# Antibody mutations at an interface with co-chaperonin GroES

The antibody Fv covered the N-terminal segment of GroES, a neighbouring patch of largely hydrophobic strand residues, and a glycine-rich loop.

Target sequence: MAIRFEPLHNMVLIQPQEKQDMSKGGIIIPDAAQEKSQEGLIVAVGPGRLDKDGKREVMSIKVGDKVLFPKFGGVELKSGGIEYIIMPESQIMAKIVG

Starting design: VH: EVQLQQSGAELVKPGASVKLSCKASGYTFKNYVFYWVKQRPGQGPEWIGEIYLNDGETKFNEKFKSKATLTVDKSSSTAYIQLSSLTSEDSAVYYCSSDSWNLKNSQLENYWGQGTTLTVSS VL: DVVMTQTPKFLLVSAGDRVTITCKASQSVGSFLAWYQQKPGQSPKLLIYYASNRHTGVPDRFTGSGYGTDFTFTISAVQAEDLAVYFCQQNSPYPVTFGGGTKLEIK

Co-folded model of the target and the binder:
Amino acid sequence: MAIRFEPLHNMVLIQPQEKQDMSKGGIIIPDAAQEKSQEGLIVAVGPGRLDKDGKREVMSIKVGDKVLFPKFGGVELKSGGIEYIIMPESQIMAKIVG
Amino acid sequence: EVQLQQSGAELVKPGASVKLSCKASGYTFKNYVFYWVKQRPGQGPEWIGEIYLNDGETKFNEKFKSKATLTVDKSSSTAYIQLSSLTSEDSAVYYCSSDSWNLKNSQLENYWGQGTTLTVSS
Amino acid sequence: DVVMTQTPKFLLVSAGDRVTITCKASQSVGSFLAWYQQKPGQSPKLLIYYASNRHTGVPDRFTGSGYGTDFTFTISAVQAEDLAVYFCQQNSPYPVTFGGGTKLEIK
């Protein structure tokens, strides 16, 4: 397993899903209307913030979750030609179910 | 179906070099990493290093940095390890392994080759 | 280098028994710990990654847990086909290191 970034605190590491810029039927649609949010896979999750008693707060997001997140909401990272985004769990907009 | 096919067993003399191969087939993604692992009988595996298919970036176990050279041929999806100045301590099974995330089903894909036996004998 | 101390080194059990194997890291590896199964004459097979995630197709009798330095791998009800050597592996920090292995035999 070649993930080099360990998220701290409540941070999560996301591998963004590459957007399809082509509709079914061969029409290419520019992505300008989709610029506010993005889908991705959670590939690492921090241990949670420490509370006042020194215990770790439970993270709601798990490795393997597919999520919707803001396109400009985190820090971009790159390793081995693979792009990642790291952001606080609180910036994740939704789990994509089903 | 994904498969890592390693090159055949090698019998070589001390002081020689050998180049072993690992060909990946059946992947639908090109963003993956090859690992190389040495395993002697009765011992735990040793990680030699890794190389990324897309850009050739490598990481090495310092123990193997002067022994091993890792390369990749992107067009054939084949990774190579060259072992130099061979001694009997280099006799082992050498495995390649590969990782990639499948973003469609949110699953880690991990595969291992069948291993290549290297015997260094006078 | 992170030393992975794996215990026990050998287990002889009956089918249906619960098996517990531990790995202790000499420094924190976060959740970057995997468990592998290696059957006789075969290459390793990934069972658990990221401390607790089962790899695709791995039965739910195999579980992993832990964070930081102390990690546990459990087989809830051992089956005859589980005869193998089991290894833990950490991959942060570099270099990647493995535990010494646990040989599991079934009566």

All structures and outcomes here came from computation, and no affinity was measured. Heavy and light chain residues carry the prefixes H: and L:, GroES residues carry none, and numbering is sequential along each chain. Each variant was compared with the parent sequence, the best design up to that point.

## Glutamate in place of L:Tyr50, tyrosine in place of L:Asn53

Predicted binding was stronger, and both CDR-L2 mutations were kept. Glutamate retained contact with Val63 but gave up the old tyrosine's contacts with Met1, Ala44 and the Val45 backbone. The new tyrosine packed on Val63 without asparagine's backbone hydrogen bond. These losses did not explain the gain, although a potentially repulsive approach of H:Lys59 to Arg4 also disappeared.

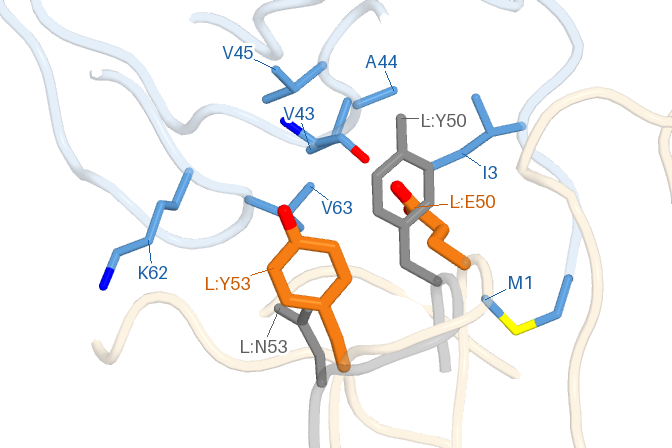
L:Glu50 and L:Tyr53 near Met1, Val45 and Val63, with old side chains gray, new ones orange and target residues blue. Throughout, dashed lines are the polar contacts of just the one model drawn; the text goes by what most predictions agree on, which may be fewer bonds.

## Threonine in place of H:Leu108, asparagine in place of L:Tyr94

This pair made predicted binding much weaker and left no reliable pose. In the parent, the CDR-H3 leucine had rested on Met1, while the CDR-L3 tyrosine had packed against and hydrogen-bonded to Arg4. Shorter, polar side chains may have covered the N-terminal segment poorly.

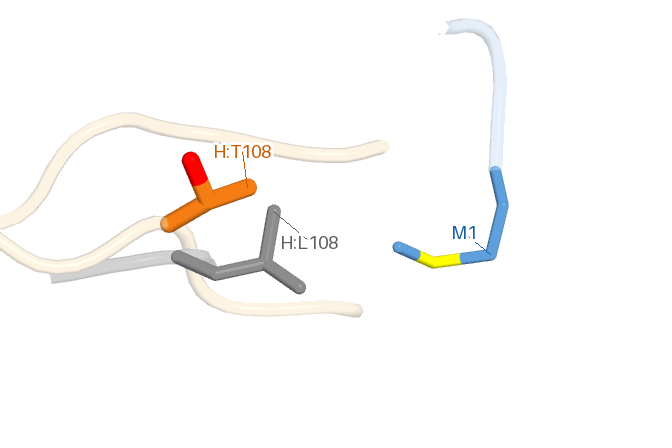
H:Thr108 near Met1, overlaid on the parent's pose.

## Tyrosine in place of H:Asn31, leucine in place of H:Trp101

Predicted binding was far weaker, and the antibody could not be placed with confidence. Asparagine in CDR-H1 had touched Ile82, and tryptophan in CDR-H3 had spanned Leu41, Val43 and Val63. Leucine was plausibly too small for that hydrophobic patch, though crowding by tyrosine could not be excluded.

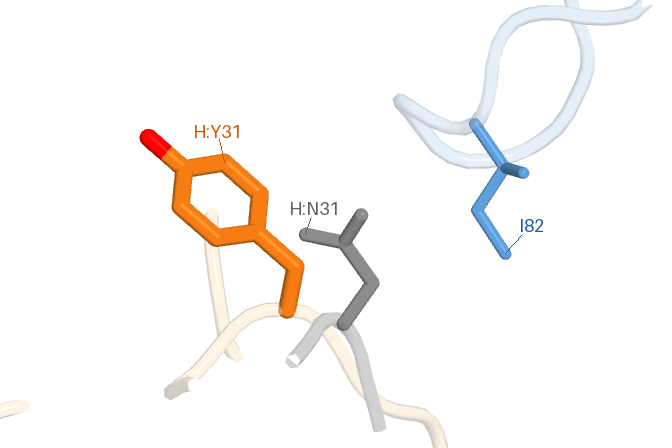
H:Tyr31 near Ile82, overlaid on the parent's pose.

## Phenylalanine in place of H:Tyr52, methionine in place of H:Leu103

The variant showed stronger predicted binding and became the parent. In CDR-H2, phenylalanine lost a hydrogen bond to the Ala2 backbone but still packed on Ala2, Gly80 and Ile82. The longer, flexible methionine in CDR-H3 reached Gln17 as well as Gln15 and Leu41. H:Asn54 also gained a hydrogen bond to the Gly81 backbone. Broader contact may have helped, but neither mutation was tested alone.

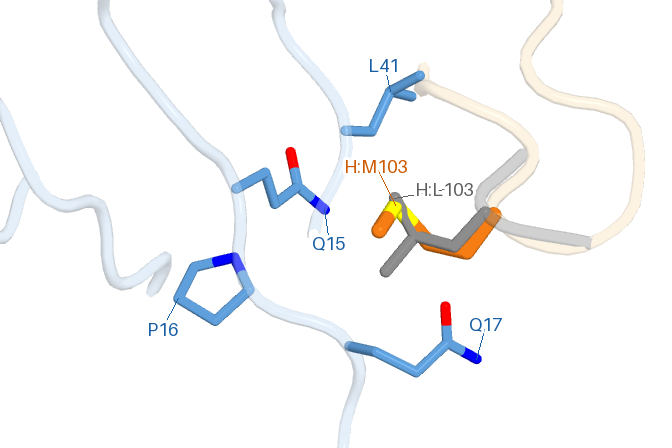
H:Met103 beside Gln15, Gln17 and Leu41.

## Phenylalanine in place of H:Tyr35

Predicted binding was about the same, so tyrosine stayed. Removing this CDR-H1 hydroxyl eliminated hydrogen bonds to the backbone of Met1 and Ala2, while the ring still lay against Met1. Those bonds apparently contributed little overall.

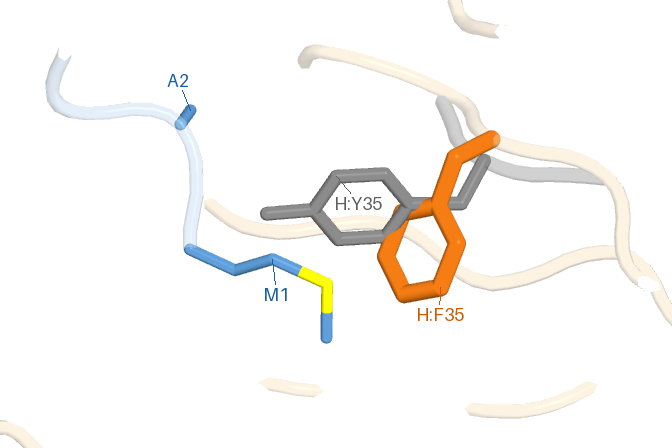
H:Phe35 beside Met1 and Ala2.

## Glutamate in place of H:Asp99

This single CDR-H3 mutation strengthened predicted binding and was carried forward. Aspartate had packed on Met1 and hydrogen-bonded to its backbone; glutamate did both and also bonded to the Ala2 backbone. The extra methylene probably positioned the carboxylate better at the N-terminus, despite contacts lost elsewhere with Ile82, Gly81 and Met1.

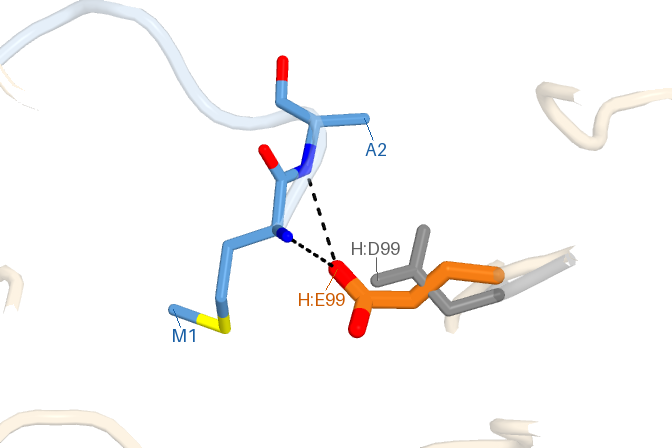
H:Glu99 beside Met1 and Ala2.

## Tyrosine in place of H:Trp101, serine in place of L:Tyr53

Much weaker predicted binding followed, with no dependable pose. Tryptophan had covered Leu41, Val43, Val63 and Gly64, and in this parent L:Tyr53 both packed on Val63 and hydrogen-bonded to its backbone. Shrinking both side chains may have uncovered the same patch from two sides.

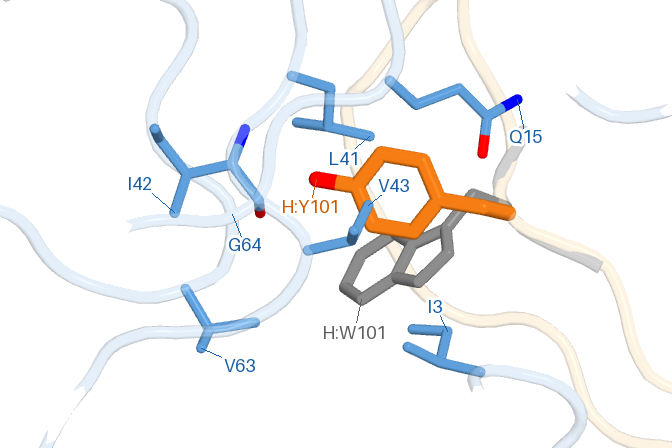
H:Tyr101 near Leu41, Val43 and Val63, overlaid on the parent's pose.

## Alanine in place of H:Ser106

Predicted binding barely changed, and the mutation was not adopted. Serine in CDR-H3 had only grazed Leu41, Gly64 and Lys66, whereas alanine packed on Leu41 and Lys66. The loss of H:Asp55 packing on Gly80 may have offset this.

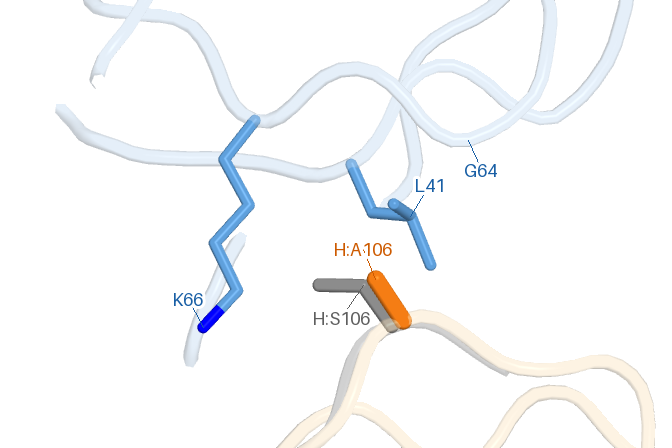
H:Ala106 near Leu41, Gly64 and Lys66.

## Tyrosine in place of H:Leu53

Predicted binding was essentially unchanged, and leucine remained. Neither side chain at this CDR-H2 position made lasting contact with GroES.

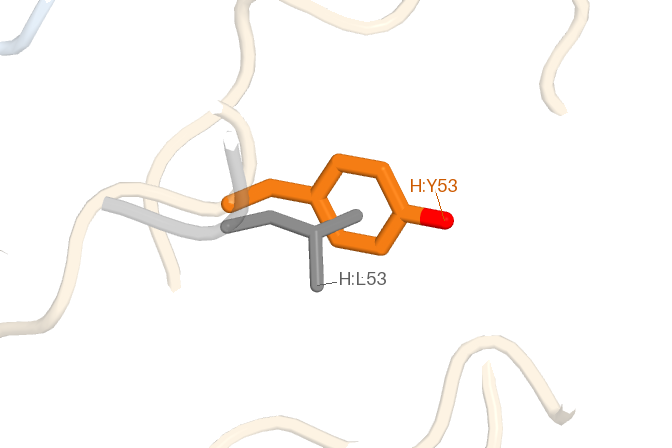
H:Tyr53, with no target residue close enough to be drawn.

## Histidine in place of L:Phe32, glutamine in place of L:Tyr49

Together these made predicted binding far weaker. Phenylalanine in CDR-L1 had packed on Ile3, Phe5, Glu6 and Ala44; the smaller, more polar histidine kept only Ile3 and Glu6. Glutamine lost the framework tyrosine's faint contacts with Met1 and Val63. L:Glu50 also left Met1 and L:Tyr53 left Val63, suggesting a wider loosening of the light chain.

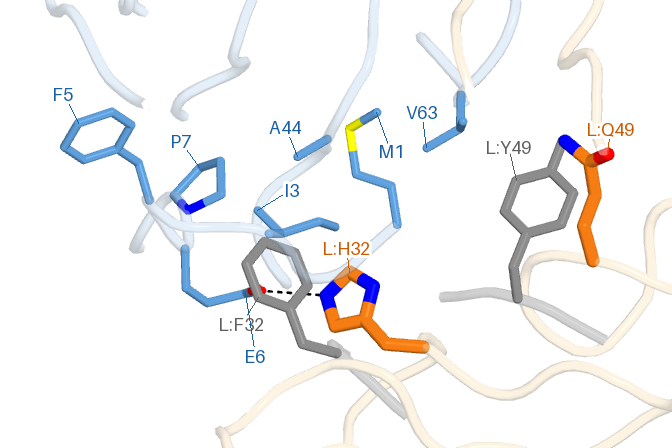
L:His32 and L:Gln49 with Met1, Ile3, Phe5, Glu6, Ala44 and Val63.

## Tyrosine in place of H:Asn31, H:Trp101 and L:Ser92, aspartate in place of H:Glu99

Predicted binding became much weaker, and the pose was uncertain. The variant reversed the favourable lengthening at Met1 and Ala2 and reduced the ring over Leu41 and Val43. It also added bulk beside Ile82 and Glu6. The individual effects could not be separated.

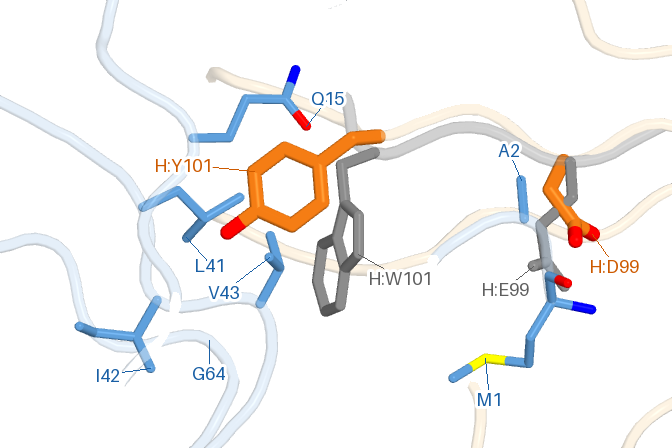
H:Tyr101 and H:Asp99 near Met1, Ala2, Leu41 and Val43, overlaid on the parent's pose.

## Serine in place of H:Asn105, alanine in place of H:Ser106, tyrosine in place of L:Ser31, asparagine in place of L:Ser92

Predicted binding was stronger, and all four mutations entered the parent sequence. Both light chain serines had been marginal contacts. Now L:Tyr31 in CDR-L1 packed on Pro47, a natural partner for an aromatic ring, and L:Asn92 in CDR-L3 hydrogen-bonded to Glu6. H:Ala106 touched Lys66 but had been neutral alone, and position H:105 made no steady contact before or after. The light chain contacts were therefore a plausible, unproven source of the gain.

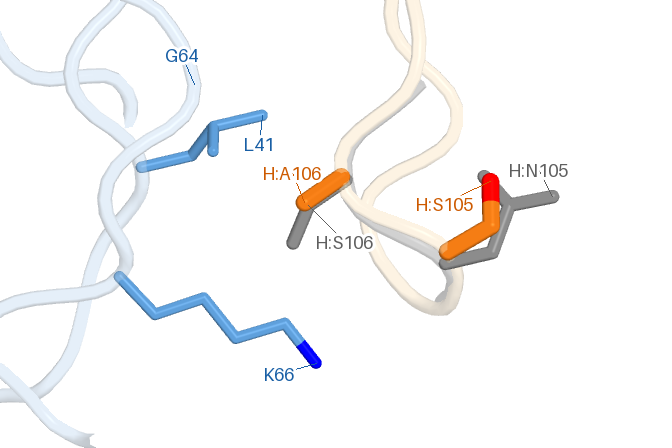
H:Ala106 and H:Ser105 with Leu41, Gly64 and Lys66.

## Alanine in place of L:Gly30, arginine in place of L:Tyr94

The result was far weaker predicted binding. Alanine in CDR-L1 firmed up a slight contact with Glu6. Arginine bonded to the Met1 backbone, but replaced tyrosine's packing and hydrogen bond to Arg4 with a nearby positive charge. Repulsion may have contributed, as may the loss of L:Tyr31 from Pro47 and L:Phe32 from Phe5.

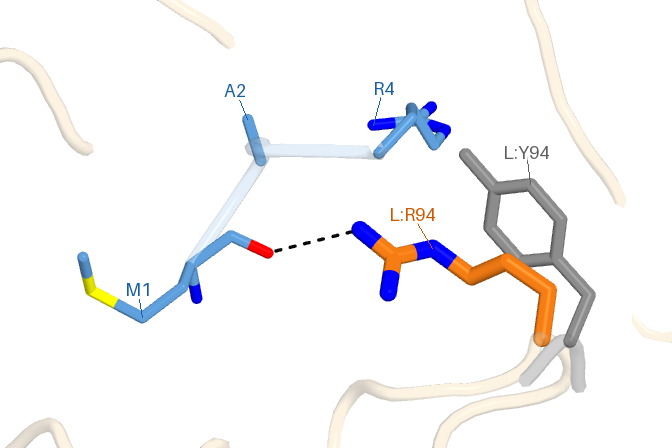
L:Arg94 beside Met1, Ala2 and Arg4.

## Lysine in place of H:Glu50

This mutation alone made predicted binding much weaker, and no convincing pose remained. The CDR-H2 glutamate had formed a salt bridge with Arg4, so reversing its charge probably turned attraction into repulsion.

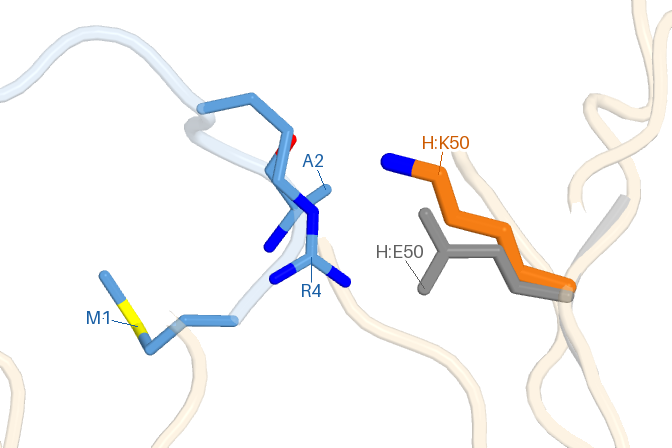
H:Lys50 near Met1, Ala2 and Arg4, overlaid on the parent's pose.

## Histidine in place of H:Glu57, lysine in place of H:Met103

Predicted binding was far weaker, without a well-defined pose. Glutamate in CDR-H2 had packed on Gly80 and hydrogen-bonded to its backbone, while methionine had lain across Gln15, Gln17 and Leu41. Disrupting that bond or placing a charge against Leu41 could each have been costly.

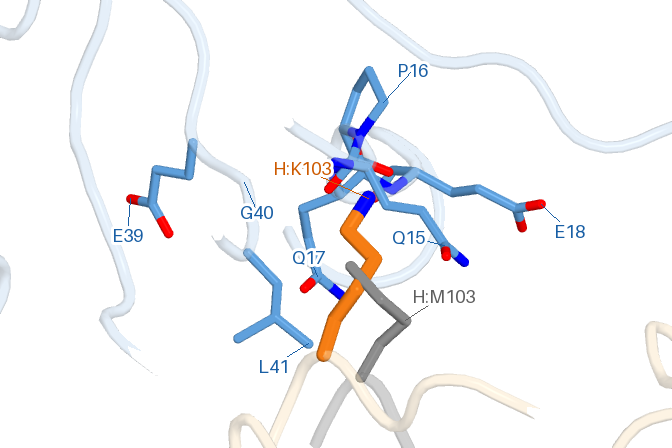
H:Lys103 near Gln15, Gln17 and Leu41, overlaid on the parent's pose.

## Tyrosine in place of H:Leu53, glycine in place of H:Ser100

Stronger predicted binding made this variant the new parent. Neither position touched GroES steadily, before or after. Elsewhere, H:Lys30 gained a salt bridge with Glu18, H:Phe52 regained Ile82, and H:Asn54 bonded again to the Gly81 backbone. Since the tyrosine had been neutral in an earlier parent, glycine in CDR-H3, or the combination, may have let the loops settle differently.

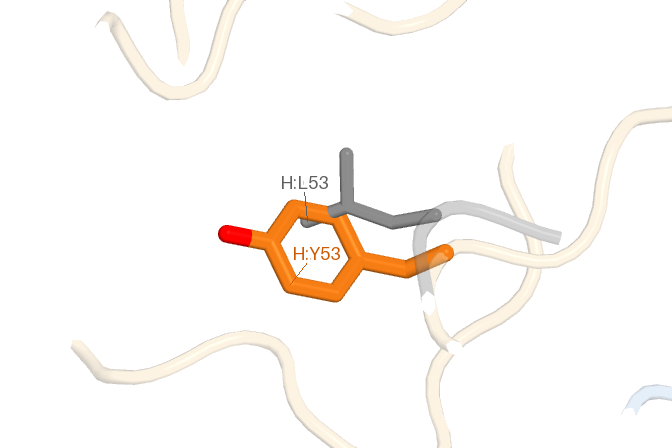
H:Tyr53 in this variant, with no target residue near enough to show.

## Glutamine in place of H:Trp101

Predicted binding was much weaker, and tryptophan was retained. Glutamine touched only Ile3, abandoning Leu41, Val43, Val63 and Gly64. H:Ala106 picked up Leu41 and Val43, but heavy chain contacts with Gly80, Gly81 and Ile82 were lost. This isolated mutation supported the inference that the patch needed a broad hydrophobic ring.

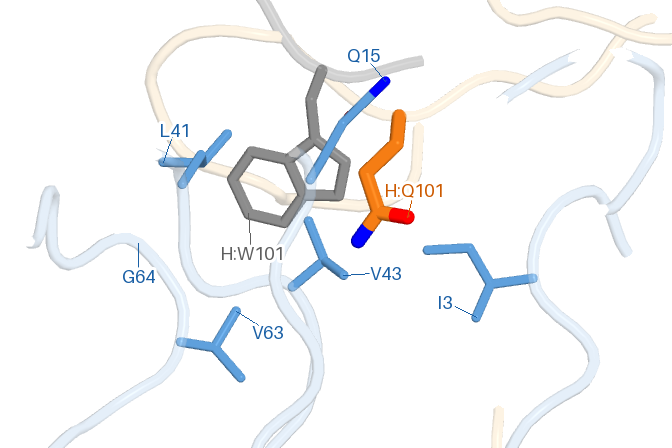
H:Gln101 with Ile3, Leu41, Val43, Val63 and Gly64.

## The final design and the preferences of GroES

The best design was the variant that introduced H:Tyr53 with H:Gly100. Its modelled interface was confident, and its predicted binding was far stronger than that of the starting design.

Final design: VH: EVQLQQSGAELVKPGASVKLSCKASGYTFKNYVFYWVKQRPGQGPEWIGEIFYNDGETKFNEKFKSKATLTVDKSSSTAYIQLSSLTSEDSAVYYCSSEGWNMKSAQLENYWGQGTTLTVSS VL: DVVMTQTPKFLLVSAGDRVTITCKASQSVGYFLAWYQQKPGQSPKLLIYEASYRHTGVPDRFTGSGYGTDFTFTISAVQAEDLAVYFCQQNNPYPVTFGGGTKLEIK

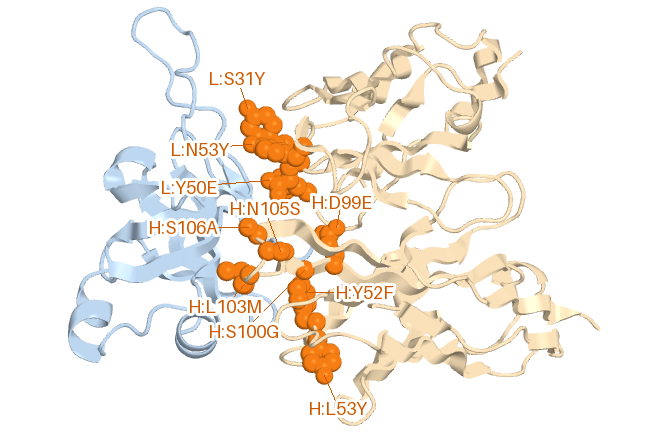
The final complex, with GroES pale blue, the antibody pale orange and side chains that differ from the start as orange spheres.

The predictions favoured tryptophan at H:101 over Leu41, Val43 and Val63, glutamate rather than aspartate at H:99 beside Met1, and glutamate rather than lysine at H:50 near Arg4. Single mutations supported each preference.

Combined mutations gave less direct support for aromatic rings at L:32 against Phe5 and Ala44, L:53 against Val63, L:31 against Pro47 and L:94 against Arg4. They also favoured methionine at H:103 along Gln15, Gln17 and Leu41, and asparagine at L:92 facing Glu6. At the Gly80–Ile82 loop, the final model paired H:Phe52 packing with backbone hydrogen bonds from H:Asn54, H:Asp55 and H:Glu57.

The hydroxyl of H:Tyr35 appeared dispensable. The predictions argued against adding positive charge near Arg4 and against smaller or more polar replacements for the rings covering the hydrophobic surface.